Biochemist: The target is an SCP2 sterol-binding domain-containing protein from an unclassified Aureispira, possibly just one domain of it.

Target sequence: MTAKEFILGFPDRINPESLEGKGDTCFHFKISGDGGGEFTAVIKGNEFSVVEGLENEAKCVITTSDKVLMAIINREQNPMTAVMFGKLKISNLNEMTKFAKPLGLM

Starting nanobody, numbered sequentially along the chain: EVQLVESGGGLVQPGGSLRLSCAASDYTVSKLPMGWYRQAPGKGREFVAAISRGGRTLYADSVKGRFTISRDNSKNTVYLQMNSLRAEDTAVYYCAADPDRDSPDLYWGQGTQVTVSS

Structural biologist: All structures and outcomes here are computed predictions, untested by experiment.

Biochemist: The first step is Pro104→Val in the nanobody's CDR3. Is the interaction likely to be reinforced?

Structural biologist: The starting design has no reliable pose, so the proline's contacts are unknown. The interaction is likely undermined, and we keep the start. The variant has no reliable pose either; perhaps the loop benefits from proline's rigidity.

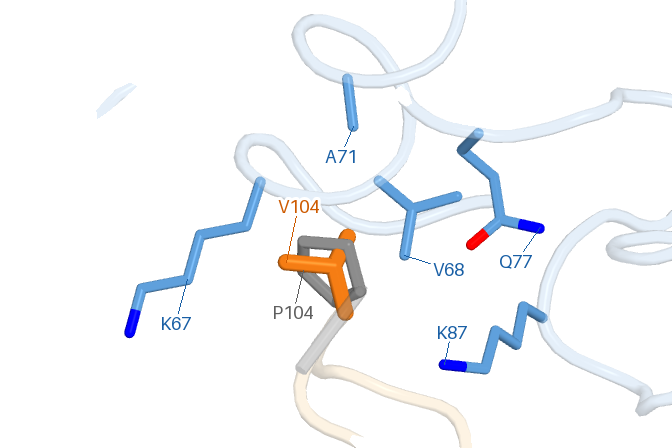
Pro104→Val near target Lys67, Val68 and Ala71, with the old side chain gray, the new one orange and target residues blue. Only one of the repeated predictions is pictured each time, with dashes for its possible hydrogen bonds; a bond that most other predictions lack is treated as absent in the text.

Biochemist: What is the expected outcome of Ile51→Ser in CDR2?

Structural biologist: Likely comparable to the start, which stays. Serine only grazes target Met84 and Phe85, suggesting a peripheral position.

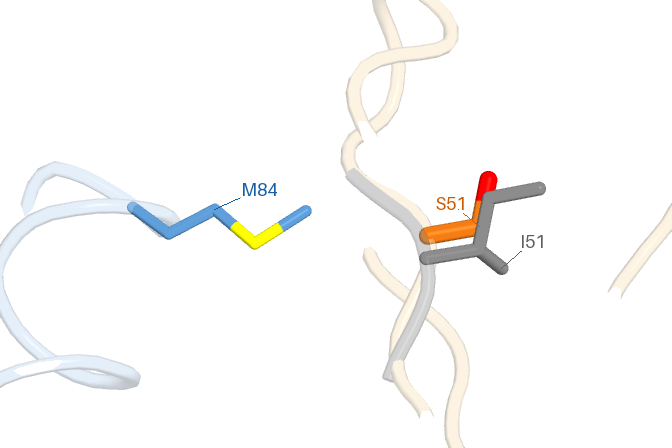
Ile51→Ser with target Met84.

Biochemist: Is Arg101→Lys/Ser103→Asn/Asp105→Ile, all in CDR3, an upgrade or a downgrade?

Structural biologist: A predicted downgrade, so it is dropped. With no dependable pose before or after, contacts cannot tell us which substitution matters.

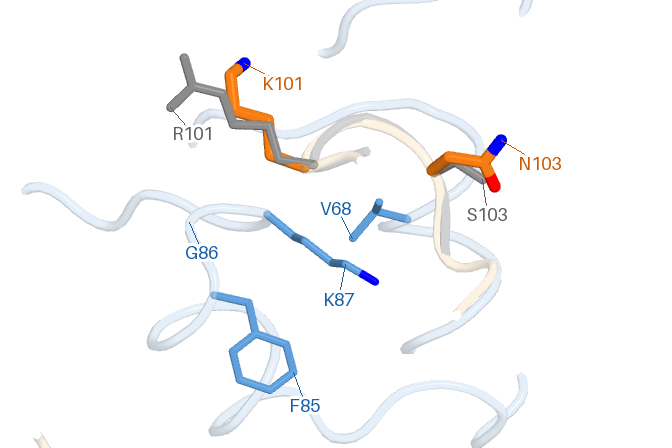
Arg101→Lys/Ser103→Asn with target Val68, Phe85, Gly86 and Lys87.

Biochemist: Is Asp98→Leu in CDR3 likely to reinforce the interaction?

Structural biologist: No, it likely undermines it, and the start stays. The pose remains uncertain, though a bulkier, nonpolar side chain may fit poorly here.

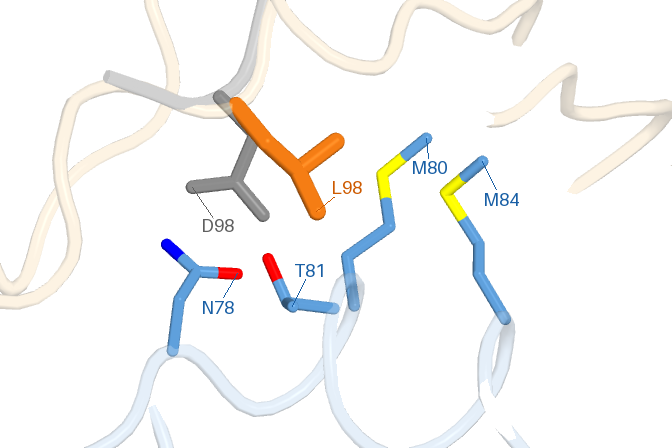
Asp98→Leu with target Asn78, Met80, Thr81 and Met84, the old binder overlaid on the new pose.

Biochemist: What should we expect from Arg56→Lys in CDR2?

Structural biologist: Likely comparable binding, and it is not retained. The positive charge is conserved, and there is still no trustworthy pose to interpret.

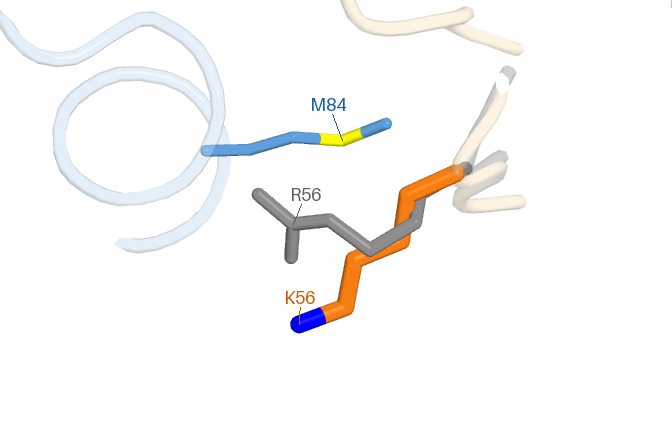
Arg56→Lys with target Met84.

Biochemist: And Arg101→Lys alone: upgrade or downgrade?

Structural biologist: A predicted upgrade, and it becomes the running best. A pose emerges with Lys101 against target Lys87. Two positive side chains are not obvious partners, so perhaps lysine is simply easier to accommodate than arginine. This also suggests the earlier triple suffered from its changes at 103 or 105.

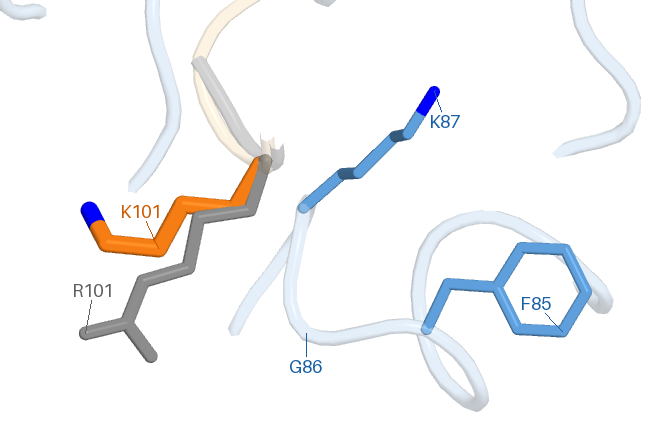
Arg101→Lys with target Phe85, Gly86 and Lys87.

Biochemist: Next is Ser52→Thr/Asp102→Tyr/Ser103→Gly, spanning CDR2 and CDR3. Is the interaction likely to be reinforced?

Structural biologist: Ser52 rests on target Met84, while Asp102 and Ser103 make backbone hydrogen bonds to target Ser65 and Lys87, respectively. Binding is likely undermined severely, so we discard the set. The pose becomes unreliable. A bulky ring beside a flexible glycine could disturb the loop, but no substitution is isolated.

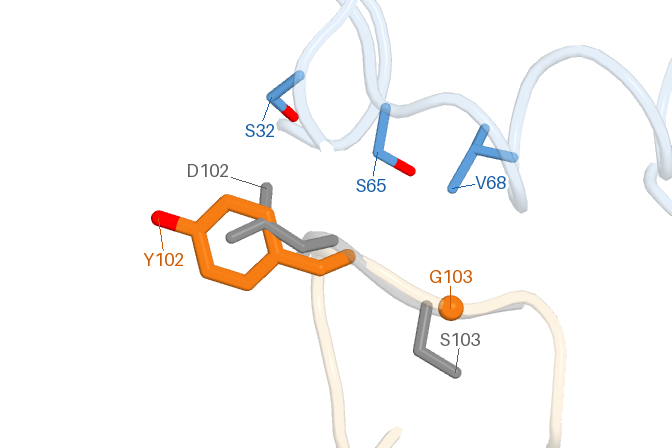
Asp102→Tyr/Ser103→Gly with target Ser32, Ser65 and Val68.

Biochemist: How is Asp100→Glu in CDR3 expected to compare with the running best?

Structural biologist: Asp100 only brushes target Lys87. Binding is likely impaired, and aspartate stays. The variant has no convincing pose. So faint a contact hardly explains that; the shorter side chain may help shape the loop.

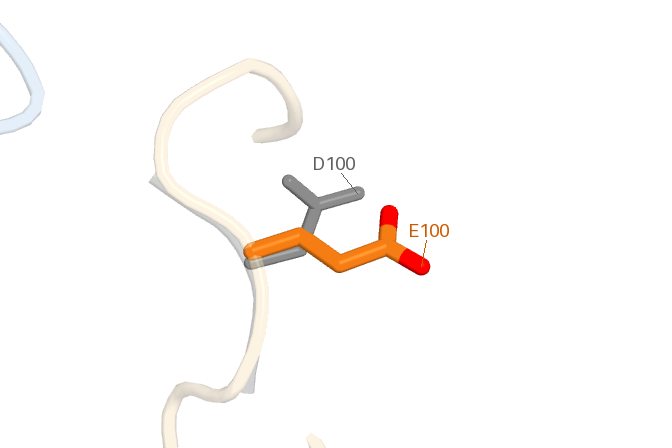
Asp100→Glu, with no target residue close enough to be drawn.

Biochemist: Is Asp98→Ser an upgrade or a downgrade?

Structural biologist: Asp98 lies against target Phe85 and Lys87, forming a salt bridge with the lysine. The change is a predicted upgrade and is carried forward. Serine still touches Phe85, and hydrogen-bonds to its backbone and to Lys87. The nanobody's Tyr37 now reaches Phe85, and its Asp100 and Asp105 gain backbone hydrogen bonds to Lys87. A smaller polar residue probably lets the loop settle closer, outweighing the lost salt bridge.

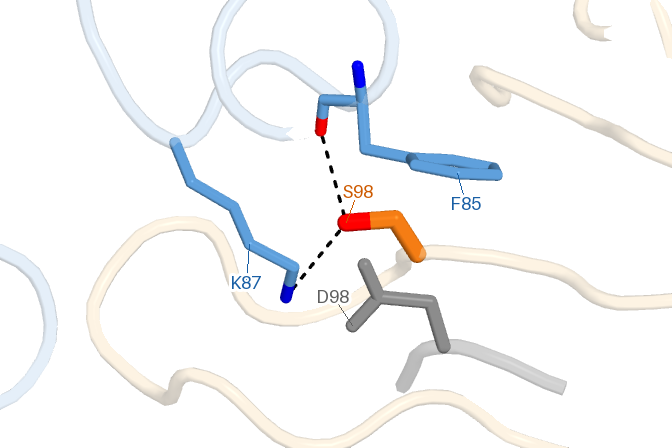
Asp98→Ser with target Phe85 and Lys87.

Biochemist: Would Ser98→Gln, replacing that serine and its hydrogen bonds, likely reinforce the interaction?

Structural biologist: No, it likely undermines it badly, so serine stays. No credible pose remains. Glutamine can hydrogen-bond too, but is probably too long, which fits leucine's poor showing here.

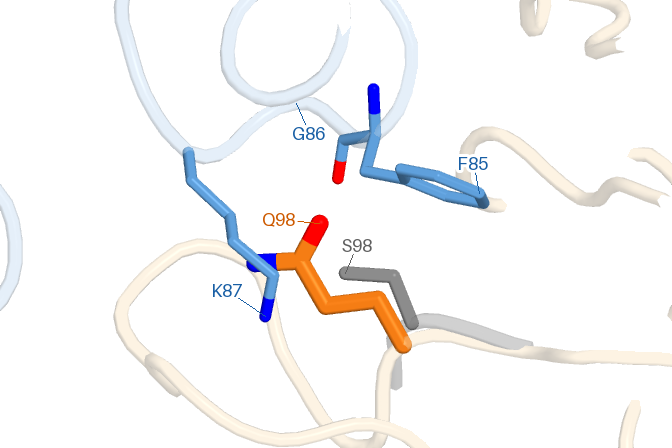
Ser98→Gln overlaid on the earlier pose, with target Phe85, Gly86 and Lys87.

Biochemist: What is the expected result of Lys101→Gln?

Structural biologist: Lys101 by now only skims target Val68, Gly86 and Lys87. Binding is likely comparable, and lysine is kept. Glutamine skims the same residues plus target Lys89, so positive charge seems dispensable here.

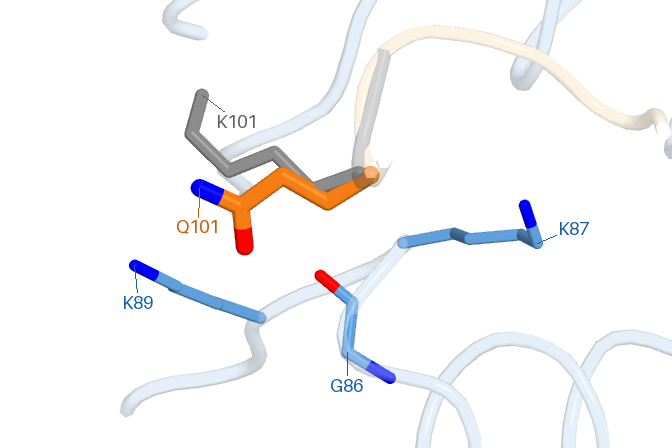
Lys101→Gln with target Gly86, Lys87 and Lys89.

Biochemist: Upgrade or downgrade for Pro104→Tyr?

Structural biologist: The proline sits against target Lys67 and Ala71, on a helix. This is a large predicted downgrade, and we keep proline. The pose is no longer dependable. Since valine also fared worse, proline's compact shape and backbone constraint may both matter.

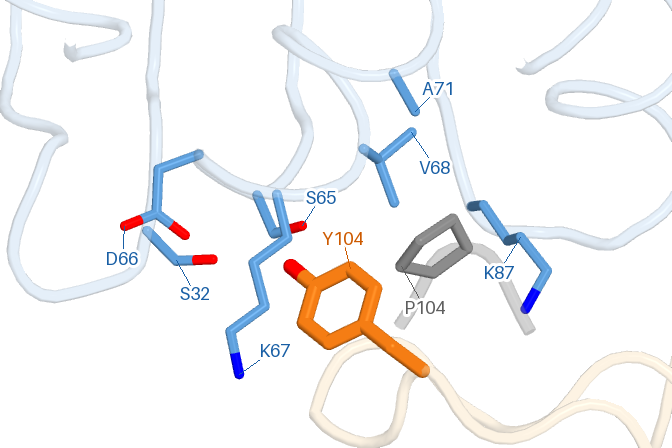
Pro104→Tyr overlaid on the earlier pose, with target Lys67, Val68 and Ala71 among the residues drawn.

Biochemist: Is Leu106→Tyr in CDR3 likely to reinforce the interaction?

Structural biologist: Leu106 leans on target Phe85. Yes, it is likely reinforced, giving a new running best. Tyrosine keeps that contact, reaches target Lys87 and Gln77, and hydrogen-bonds to Gln77. The nanobody's Tyr37 and Ala50 lose contact with Phe85, and its Leu58 with target Thr81. A ring with a polar tip apparently serves this mixed surface well enough to compensate.

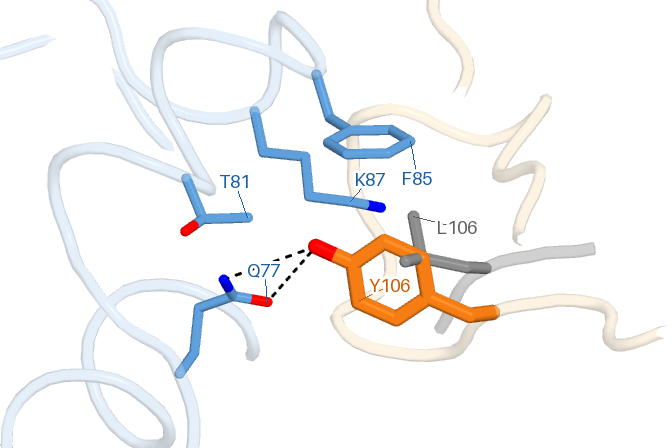
Leu106→Tyr with target Gln77, Thr81, Phe85 and Lys87.

Biochemist: What outcome is expected for Ser52→Asp?

Structural biologist: Ser52 still touches target Met84. Binding is likely comparable, so the running best is unchanged. Aspartate makes the same contact, with no evident partner for its charge, while the nanobody's Ser98 stops packing against target Phe85.

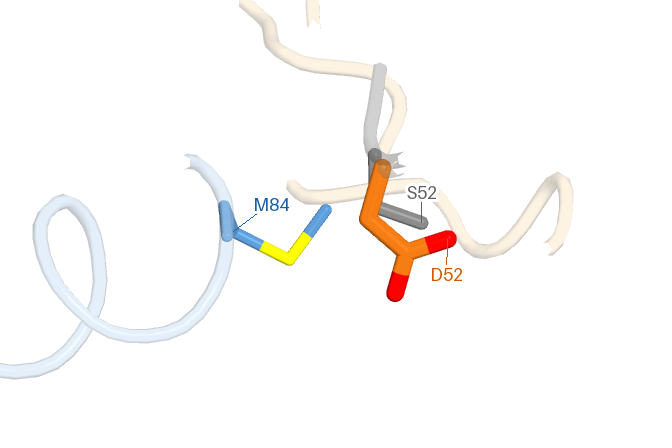
Ser52→Asp with target Met84.

Biochemist: Now Met34→Tyr/Gly35→Glu/Ser52→Asp combines that with two CDR1 substitutions. Upgrade or downgrade?

Structural biologist: Met34 and Gly35 are at the fringe of target Phe85, and Ser52 is on Met84. It is a predicted upgrade, and all three are carried forward. Tyr34 stays peripheral, but Glu35 hydrogen-bonds to target Thr81 and packs against it and Phe85. Asp52 adds Phe85 to its contacts, as does Ala50, and Pro104 gains target Val68. In exchange, Asp100 loses its backbone bond to target Lys87, and Asp102 and Tyr106 pack less against target Ser65 and Gln77. Glu35 plausibly fills space that glycine leaves empty, but the credit belongs to the combination.

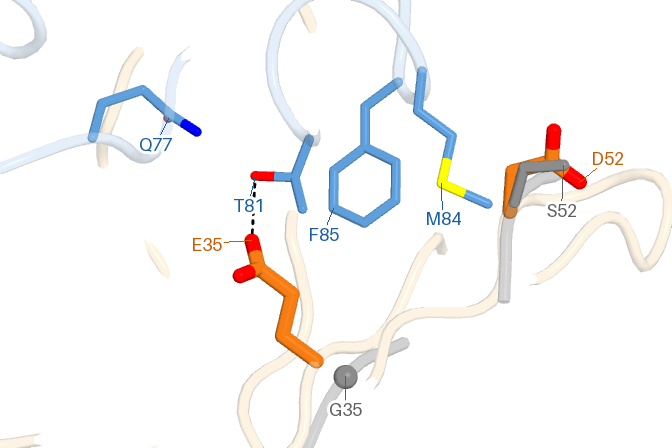
Gly35→Glu/Ser52→Asp with target Gln77, Thr81, Met84 and Phe85, the old binder overlaid on the new pose.

Biochemist: Is Glu35→Gly/Asp52→Ser/Lys101→Arg likely to reinforce the interaction?

Structural biologist: Glu35 and Asp52 hold the contacts just described, while Lys101 lightly touches target Val68 and Phe85 through Lys87. Binding is likely undermined sharply, and the running best stands. Gly35 loses target Thr81 and scarcely reaches Phe85, Ser52 keeps only Met84, and Arg101 lies against Gly86. The contacts traded away in the last step return, but Ala50 and Ser98 lose Phe85, and Pro104 loses Val68. Looser packing around Phe85 and the return of arginine may both contribute.

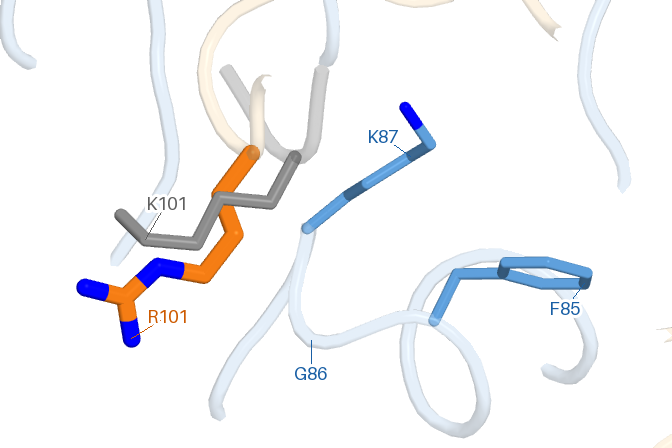
Lys101→Arg with target Phe85, Gly86 and Lys87.

Biochemist: How is Tyr106→Ile expected to fare?

Structural biologist: Tyr106 hydrogen-bonds to target Gln77 and rests on Phe85. Binding is likely impaired, so tyrosine stays. Isoleucine makes no consistent target contact, and Ser98 and Pro104 lose their packing on target Phe85 and Val68. Glu35 picks up a hydrogen bond to Gln77, and framework Tyr37 and Phe47 engage target Asn78, but apparently this cannot replace tyrosine's reach and hydroxyl.

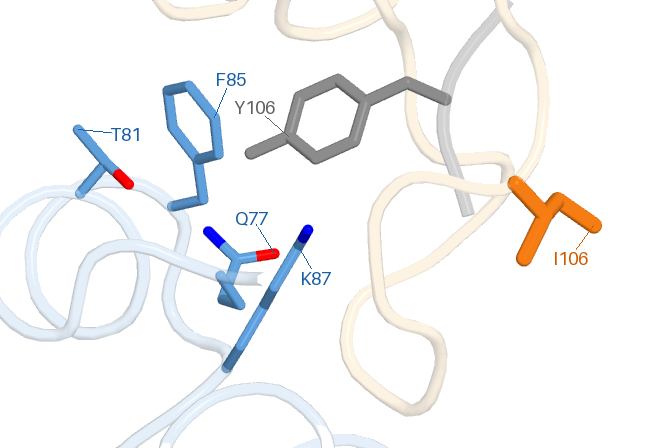
Tyr106→Ile with target Gln77, Thr81, Phe85 and Lys87.

Biochemist: Is Ser103→Thr an upgrade or a downgrade?

Structural biologist: Ser103 makes a backbone hydrogen bond to target Lys87. The prediction is neither, a sideways move, and serine is retained. Threonine preserves the bond, and Tyr106 regains packing on target Gln77. A backbone interaction can plausibly tolerate an extra methyl group.

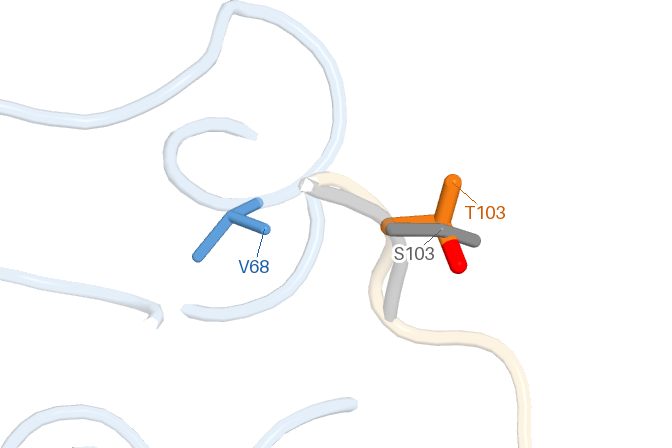
Ser103→Thr with target Val68.

Biochemist: Would Ile51→Trp/Pro104→Glu/Tyr106→Glu likely reinforce the interaction?

Structural biologist: Ile51 grazes target Met84 and Phe85, Pro104 sits on Lys67, Val68 and Ala71, and Tyr106 spans Gln77 and Phe85. Binding is likely undermined heavily, and the set is dropped. No reliable pose survives. Putting charges at two packing positions is a plausible cause, though the bulky tryptophan could contribute.

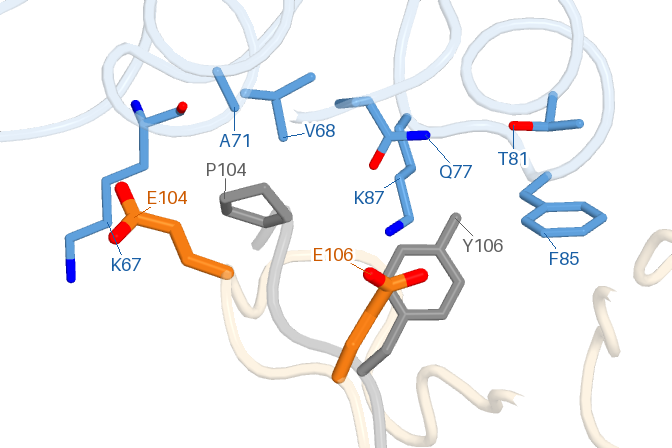
Pro104→Glu/Tyr106→Glu overlaid on the earlier pose, with target Lys67, Val68, Ala71, Gln77 and Phe85 among the residues drawn.

Biochemist: Which design is best overall?

Structural biologist: The one carrying Met34→Tyr/Gly35→Glu/Ser52→Asp/Asp98→Ser/Arg101→Lys/Leu106→Tyr. It is predicted to bind far better than the start, although confidence in its interface is only moderate.

Final sequence: EVQLVESGGGLVQPGGSLRLSCAASDYTVSKLPYEWYRQAPGKGREFVAAIDRGGRTLYADSVKGRFTISRDNSKNTVYLQMNSLRAEDTAVYYCAASPDKDSPDYYWGQGTQVTVSS

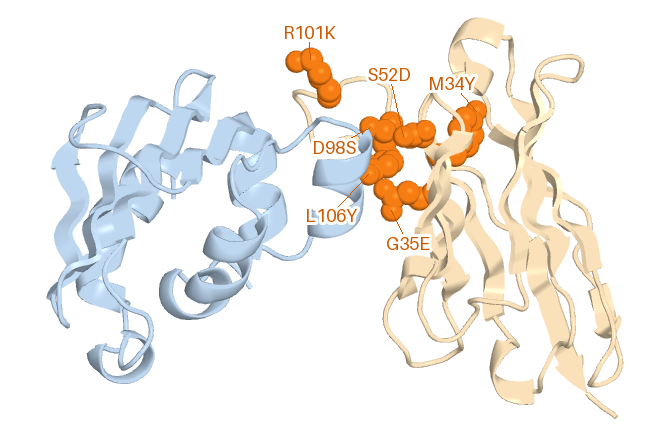
The final complex, with the target pale blue, the binder pale orange and side chains that differ from the start as orange spheres.

Biochemist: So what does this target want from a binder?

Structural biologist: The predictions favor enclosing target Phe85, here with the nanobody's Pro33, Glu35, Ala50, Asp52, Ser98 and Tyr106. Along the same helix, target Met84 is covered by Ala50, Asp52 and Leu58, target Met80 by Leu58, and target Thr81 by Phe47 and a hydrogen-bonding Glu35. The support for Glu35 comes only from combined substitutions.

In CDR3, they favor a small hydrogen-bonding residue at 98 facing target Phe85 and Lys87, proline at 104 against target Lys67, Val68 and Ala71, and tyrosine at 106 to reach target Gln77. Positions 102 and 103 supply backbone hydrogen bonds to target Ser65 and Lys87. There is some latitude for serine or threonine at 103, serine or aspartate at 52, and lysine or glutamine at 101.

They disfavor larger side chains at 98, lengthening Asp100, arginine at 101, replacing Pro104, and trading Tyr106 for an aliphatic residue. Around target Lys87, a close fit appears to count for more than an opposite charge.